Q: The target is the SiaC family regulatory phosphoprotein domain-containing protein from Flavobacteriales bacterium, and the binder is a nanobody. The structures are modelled, and every verdict on binding comes from a predicted interface score, not from a measurement.
Target sequence: MQPFELTPTAKTPRVLLDPGRGVLELSGSSIHENADRFFRPLFDQVRAYLTAPQRTTTVRIELEYFNSSSAKYLLDLLRIVDDGHTGGLTSATLEWAYRADDLDMREAGEDFRGLLDMPVRLVQRRS
Starting nanobody, numbered straight along the chain: QVQLVQSGGGLVQAGGSLRLSCAASVRNFRHYFVGWYRQAPGKQRELVADIALGIFTDYADSGKGRFTISRDNAKNTVYLQMNRLKPEDTAVYYCHAAYLLDSDDHAWGQGTQVTVSS

Modelled complex:
Amino acid sequence: MQPFELTPTAKTPRVLLDPGRGVLELSGSSIHENADRFFRPLFDQVRAYLTAPQRTTTVRIELEYFNSSSAKYLLDLLRIVDDGHTGGLTSATLEWAYRADDLDMREAGEDFRGLLDMPVRLVQRRS
Amino acid sequence: QVQLVQSGGGLVQAGGSLRLSCAASVRNFRHYFVGWYRQAPGKQRELVADIALGIFTDYADSGKGRFTISRDNAKNTVYLQMNRLKPEDTAVYYCHAAYLLDSDDHAWGQGTQVTVSS
């Protein structure tokens, strides 16, 4: 499987899926009006990775902001990986990054921890 | 099963304000995707505003800048503050909640009439 990358825009995040390392990274912001069009190809790539995954998989979320429609699609994305984790396909961990002054983003990470079976590590960033 | 009970609404003059409330009977309300919809006579139900994970919002263009959705997780309640109301805002307003992990676990509130007179 080939690596999958998306360049960020003001409204869409940077994406890296590196199947050789078992790493999925999203960074930037997710405030786009057509979240389905953005996320659907990413769902397909993650499902394809999970047909022959690495022993461990790391999901890194470093979003500055996301809107409510993106929150649902982000949860759906994370659940695809979480199902692979609970099904024994890979040992997955979510790393959820937040700025020290962004208590709302930290709380969102706590909410994802309550919604997922895979371990969630909250990672404070300086800026 | 989520159950939603709405309050607020009524008759108001154009330029006025109203606050709608929607209380939920669930233990994990913060894990529901929650929104306000409206339906004017002869029209389809349309999204007004929604909120996820307590704080992340979207607004329809028709109410953007005038309407504010908010959530009080301690009270399992979502609000819609509507300012600078226009006759075009006249509709029945419904709250909707759907469980983030299972969209089949969802419900509508009973609806409340908002009437804006000129």
The first design makes two mutations in CDR2 together, L53I and F56L. Does this variant enhance binding of the binder to the target?

A: No, it is predicted to reduce binding, so the starting design remains the running best. In that design, binder L53 lies against target F66, D111 and F112, while F56 covers a wider patch: Y65, F66, N67, S68, M105 and A108. The model doesn't place I53 or F56's replacement, L56, confidently enough for their new contacts to be read. A plausible reason for the drop is that L56 has no aromatic ring to spread over that patch, but the two mutations came together, so neither can be blamed alone.

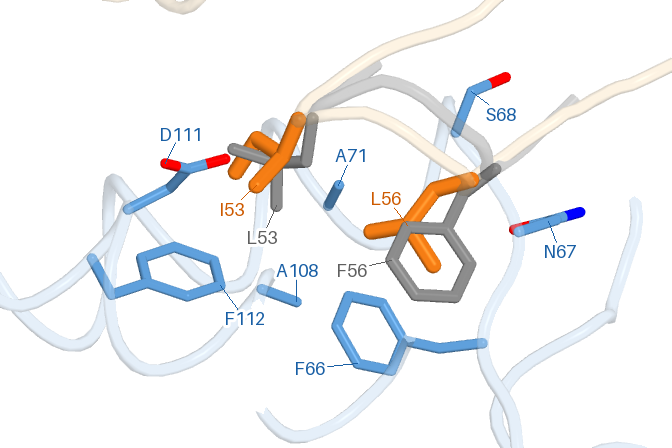
Close-up of binder mutations L53I and F56L, with the old side chains in gray, the new ones in orange and target residues F66, N67, S68, A71, A108, D111 and F112 in blue. In every panel, a dashed line is a polar contact in that particular model; the text goes by what most predictions agree on, which may be fewer bonds.

Q: Next, in CDR3, Y99F, which removes only a hydroxyl. I'd be much obliged if you could tell me whether it improves the affinity of this binder for the target.

A: No, the predicted affinity is steady, and the running best is unchanged. Y99 only grazes target L115, and F99 has no lasting contact with the target at all. The side chain probably sits too far out on the edge of the interface for its hydroxyl to matter.

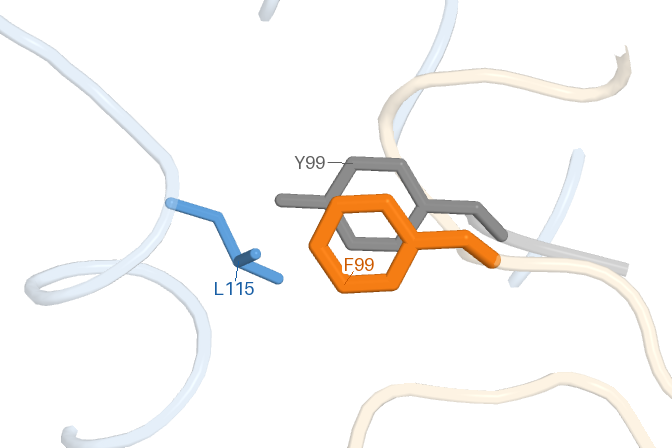
Close-up of binder mutation Y99F beside target residue L115.

Q: Staying in CDR3, the next design has L101G, which strips away a whole side chain. Does it favour or disfavour binding to the target?

A: By prediction it does neither, and the running best stays as it was. That is surprising from the contacts. L101 rests on target L75, R79 and L115, and its backbone hydrogen-bonds to R79. G101 merely brushes L75 and R79, the hydrogen bond is gone, and nearby H31 loses its contact with L115. The contacts alone would suggest a loss, so they don't explain this result.

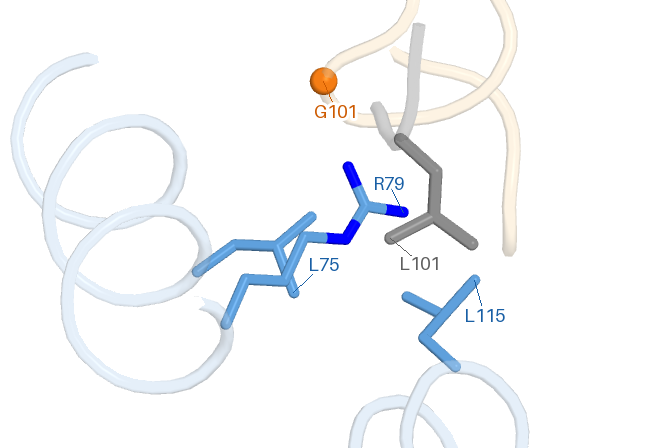
Close-up of binder mutation L101G beside target residues L75, R79 and L115.

Q: Back to CDR2, with L53N, a polar side chain of similar size. If it were adopted, would it be worth keeping for binding purposes?

A: No, binding is expected to decline sharply with it, so the starting design is still the running best. L53 sits against target F66, D111 and F112, and two of those three are aromatic and greasy. N53 can't be placed with confidence, so its own contacts are unknown. The likely reason is polarity: an amide gains little from a hydrophobic surface and pays to give up water there.

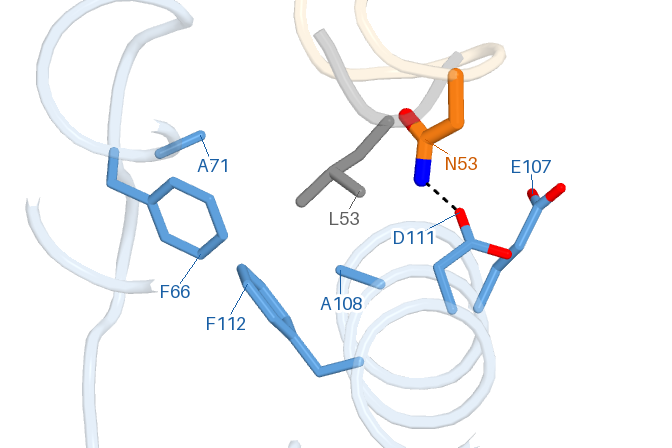
Close-up of binder mutation L53N beside target residues F66, A71, E107, A108, D111 and F112.

Q: The next design pairs L53F with I55P, both in CDR2. Does this variant enhance binding of the binder to the target?

A: Yes, it is predicted to enhance binding, and it becomes the running best, with F53 and P55 carried forward. F53 now lies against target A108, D111 and F112, trading the old contact with F66 for one with A108. Position 55 touches D104 both before and after. The larger aromatic side chain may simply cover more of the greasy surface around F112, though this pair alone can't show which mutation helps.

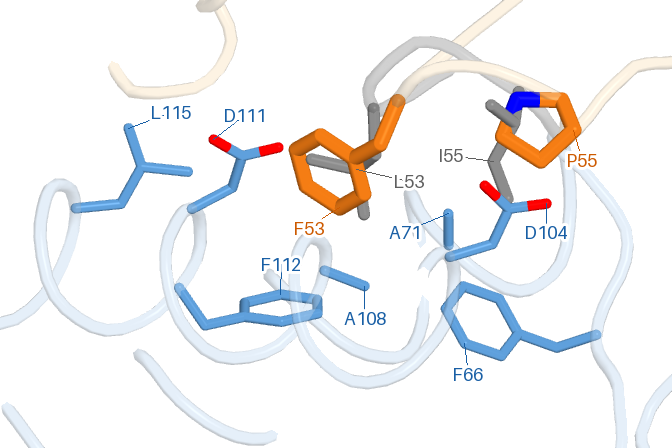
Close-up of binder mutations L53F and I55P beside target residues F66, A71, D104, A108, D111, F112 and L115.

Q: On that new background, F56L is tried by itself. I'd be much obliged if you could tell me whether it improves the affinity of this binder for the target.

A: No, the predicted affinity drops, and F56 stays in the running best. F56 reaches target Y65, F66, N67, M105 and A108. L56 keeps F66 and touches S68, but the rest of that spread is lost. A smaller side chain without a ring probably can't cover the same surface. This also suggests that F56L contributed to the decline when it was paired with L53I, although L53I remains untested alone.

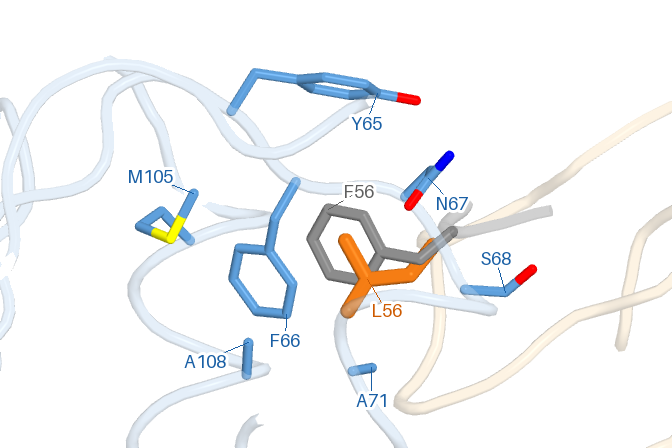
Close-up of binder mutation F56L beside target residues Y65, F66, N67, S68, A71, M105 and A108.

Q: Now P55I, which restores the starting residue at 55 while F53 stays. Does it favour or disfavour binding to the target?

A: It is predicted to do neither, so P55 stays in the running best. Both P55 and I55 rest on target D104. With I55, R30 also touches E107 and F53 also touches A71, yet neither extra contact shifts the prediction. Since going back to I55 costs nothing, the earlier gain from the pair most likely came mainly from L53F.

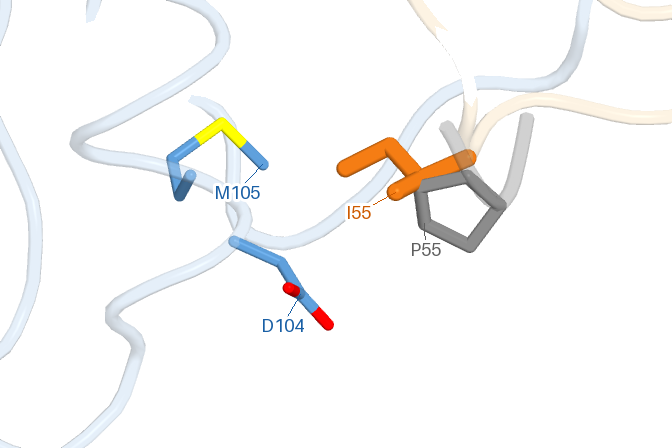
Close-up of binder mutation P55I beside target residues D104 and M105.

Q: The next design changes two CDR2 positions, I51Y and F53Y. If they were adopted, would they be worth keeping for binding purposes?

A: No, binding is predicted to decline steeply with them, and the running best keeps I51 and F53. I51 has only a glancing contact with target S68, whereas F53 lies against A108, D111 and F112. Neither new tyrosine is placed confidently, so their contacts can't be read. Extra bulk at 51 or an added hydroxyl at 53 could be to blame, and this design doesn't separate them.

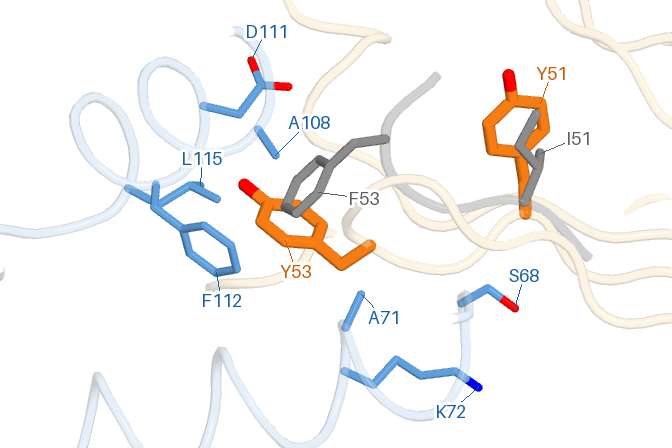
Close-up of binder mutations I51Y and F53Y, with the variant laid onto the earlier design's pose, beside target residues S68, A71, K72, A108, D111, F112 and L115.

Q: Turning to CDR1, the mutation is F33L. Does this variant enhance binding of the binder to the target?

A: Yes, it is predicted to enhance binding, and L33 joins the running best. The contacts point the other way: F33 rests on target S68 and K72, while L33 has only a slight contact with S68. The benefit therefore isn't explained by what residue 33 touches.

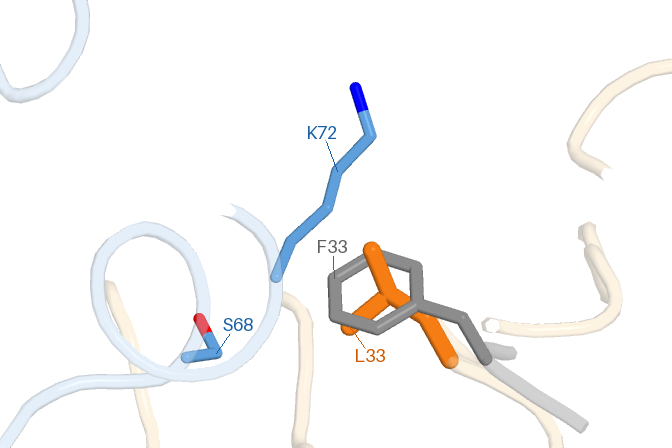
Close-up of binder mutation F33L beside target residues S68 and K72.

Q: With L33 in place, the next mutation is A52M in CDR2. I'd be much obliged if you could tell me whether it improves the affinity of this binder for the target.

A: Yes, the predicted affinity improves, and M52 is carried forward in the running best. A52 touches only target S68. M52, longer and still hydrophobic, lies against A71, K72 and L75. Around it, F53 picks up A108, and F56 gains L63 and A71 while giving up Y65. L101 loses L75. The likely reason is extra hydrophobic contact along the helix that carries A71 and L75.

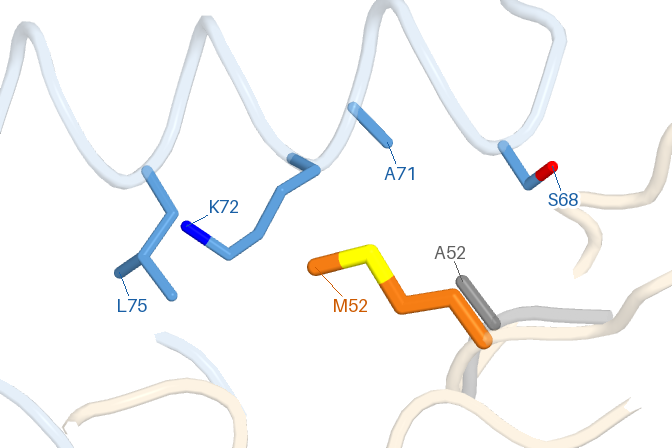
Close-up of binder mutation A52M beside target residues S68, A71, K72 and L75.

Q: Position 56 comes up again, this time as F56I. Does it favour or disfavour binding to the target?

A: It is predicted to disfavour binding strongly, so F56 stays in the running best. F56 now spans target L63, F66, S68, A71, M105 and A108. I56 keeps F66, S68 and A71 and adds N67, but loses L63, M105 and A108. M52 gains F112, while F53 loses A108. As with L56, an aliphatic side chain is probably too small to replace the aromatic ring here.

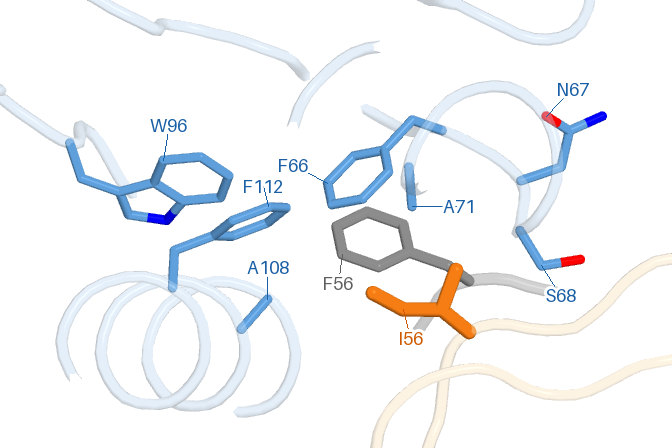
Close-up of binder mutation F56I beside target residues F66, N67, S68, A71, W96, A108 and F112.

Q: In CDR3, L101 is now changed to a large aromatic residue: L101Y. If it were adopted, would it be worth keeping for binding purposes?

A: No, binding is predicted to decline greatly with it, and L101 remains in the running best. Yet the contacts look intact. Both residues rest on target R79 and L115 and hydrogen-bond to R79 through their backbone, and the Y101 side chain adds a hydrogen bond to the backbone of L115. Nothing in these contacts accounts for the loss. An extra hydrogen bond in a model is no guarantee of a better prediction.

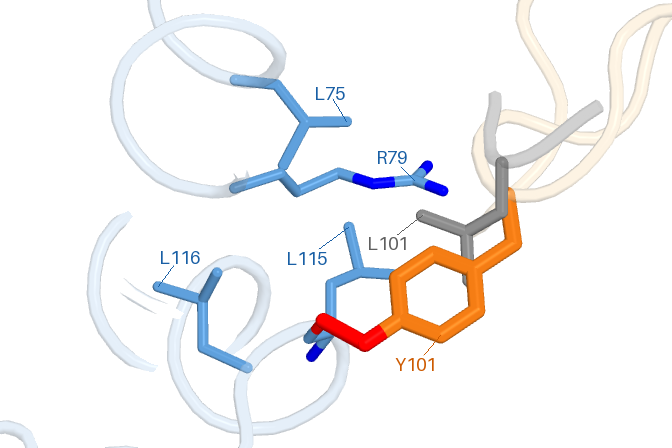
Close-up of binder mutation L101Y beside target residues L75, R79, L115 and L116.

Q: R30Y in CDR1 removes a positive charge. Does this variant enhance binding of the binder to the target?

A: No, it is predicted to reduce binding, so R30 stays in the running best. R30 forms salt bridges with target E107 and D111. Y30 keeps a hydrogen bond to D111 and rests against it, but has no charge to offer either acid. In CDR2, F53 also loses A108, and F56 loses L63 and M105. Losing the charge pairing is the likeliest reason.

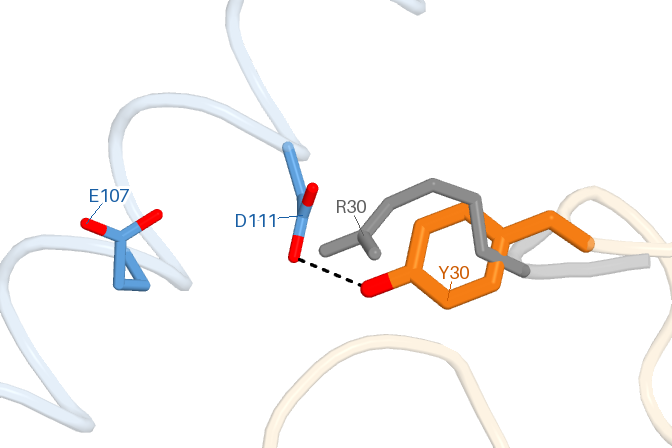
Close-up of binder mutation R30Y beside target residues E107 and D111.

Q: F53Y now appears without any partner. I'd be much obliged if you could tell me whether it improves the affinity of this binder for the target.

A: No, the predicted affinity drops severely, and F53 stays in the running best. F53 lies against target A108, D111, F112 and L115, whereas Y53 has no reliably modelled position. The two residues differ by one hydroxyl, so its polarity in a largely hydrophobic spot is the probable cause. It also suggests that F53Y could account for much of the earlier loss alongside I51Y.

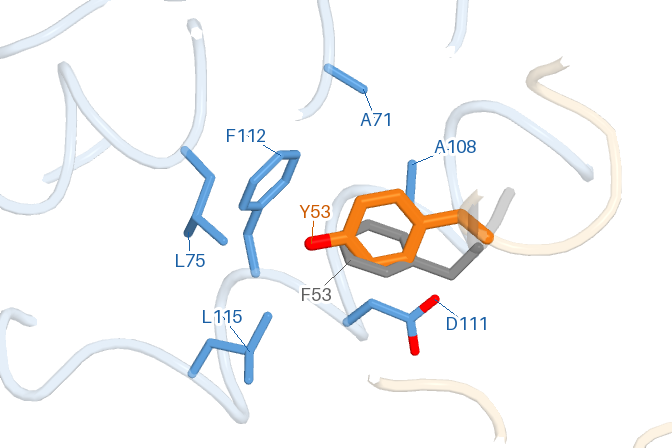
Close-up of binder mutation F53Y beside target residues A71, L75, A108, D111, F112 and L115.

Q: The next design joins H31W in CDR1 to D50Y in CDR2. Does the pair favour or disfavour binding to the target?

A: It is predicted to disfavour binding strongly, and the running best is unchanged. W31 keeps H31's contact with target L115 and adds D111. D50 loses its hydrogen bond to S68; Y50 instead rests on S68 and hydrogen-bonds to the backbone of S69. The backbones of G54 and T57 gain hydrogen bonds to D111 and S68. Against that, M52 loses L75, F53 loses A108 and F56 loses L63. Those lost hydrophobic contacts may matter, but the two mutations can't be judged separately.

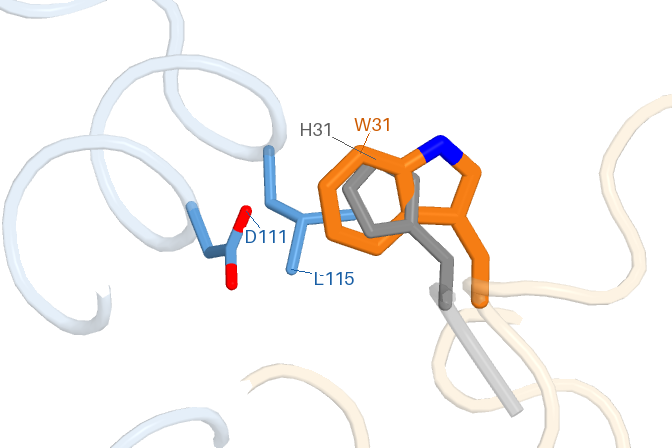
Close-up of binder mutation H31W beside target residues D111 and L115.

Q: Which design stands as the overall best?

A: The one carrying F33L, A52M, L53F and I55P, which is predicted to bind far better than the starting design.
Final nanobody: QVQLVQSGGGLVQAGGSLRLSCAASVRNFRHYLVGWYRQAPGKQRELVADIMFGPFTDYADSGKGRFTISRDNAKNTVYLQMNRLKPEDTAVYYCHAAYLLDSDDHAWGQGTQVTVSS

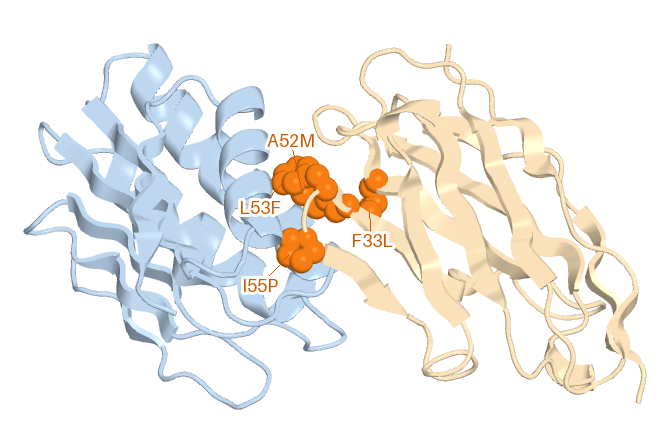
The whole final complex, with the target in pale blue, the binder in pale orange and the side chains that differ from the start as orange spheres.

Q: What, then, does this target want from a binder?

A: The predictions favor a hydrophobic CDR2 flanked by a positive charge. Position 53 wants F: it improves on L, while N and Y both fare far worse, so polar groups are best avoided there. Position 56 also wants F, whose ring covers target residues from L63 to A108; L and I both lose ground. Position 52 gains from M, which reaches A71, K72 and L75.

In CDR1, R30 suits the acidic pair E107 and D111, and Y is a poor substitute. L33 is preferred to F33, for reasons the contacts don't show.

Some positions are more forgiving. P and I are equivalent at 55, as are Y and F at 99. At 101, G was tolerated in the starting design, but Y is heavily disfavoured in the later one, so bulk there is a risk. H31 and D50 are best left alone for now, since changing both together is costly and neither has been tested singly.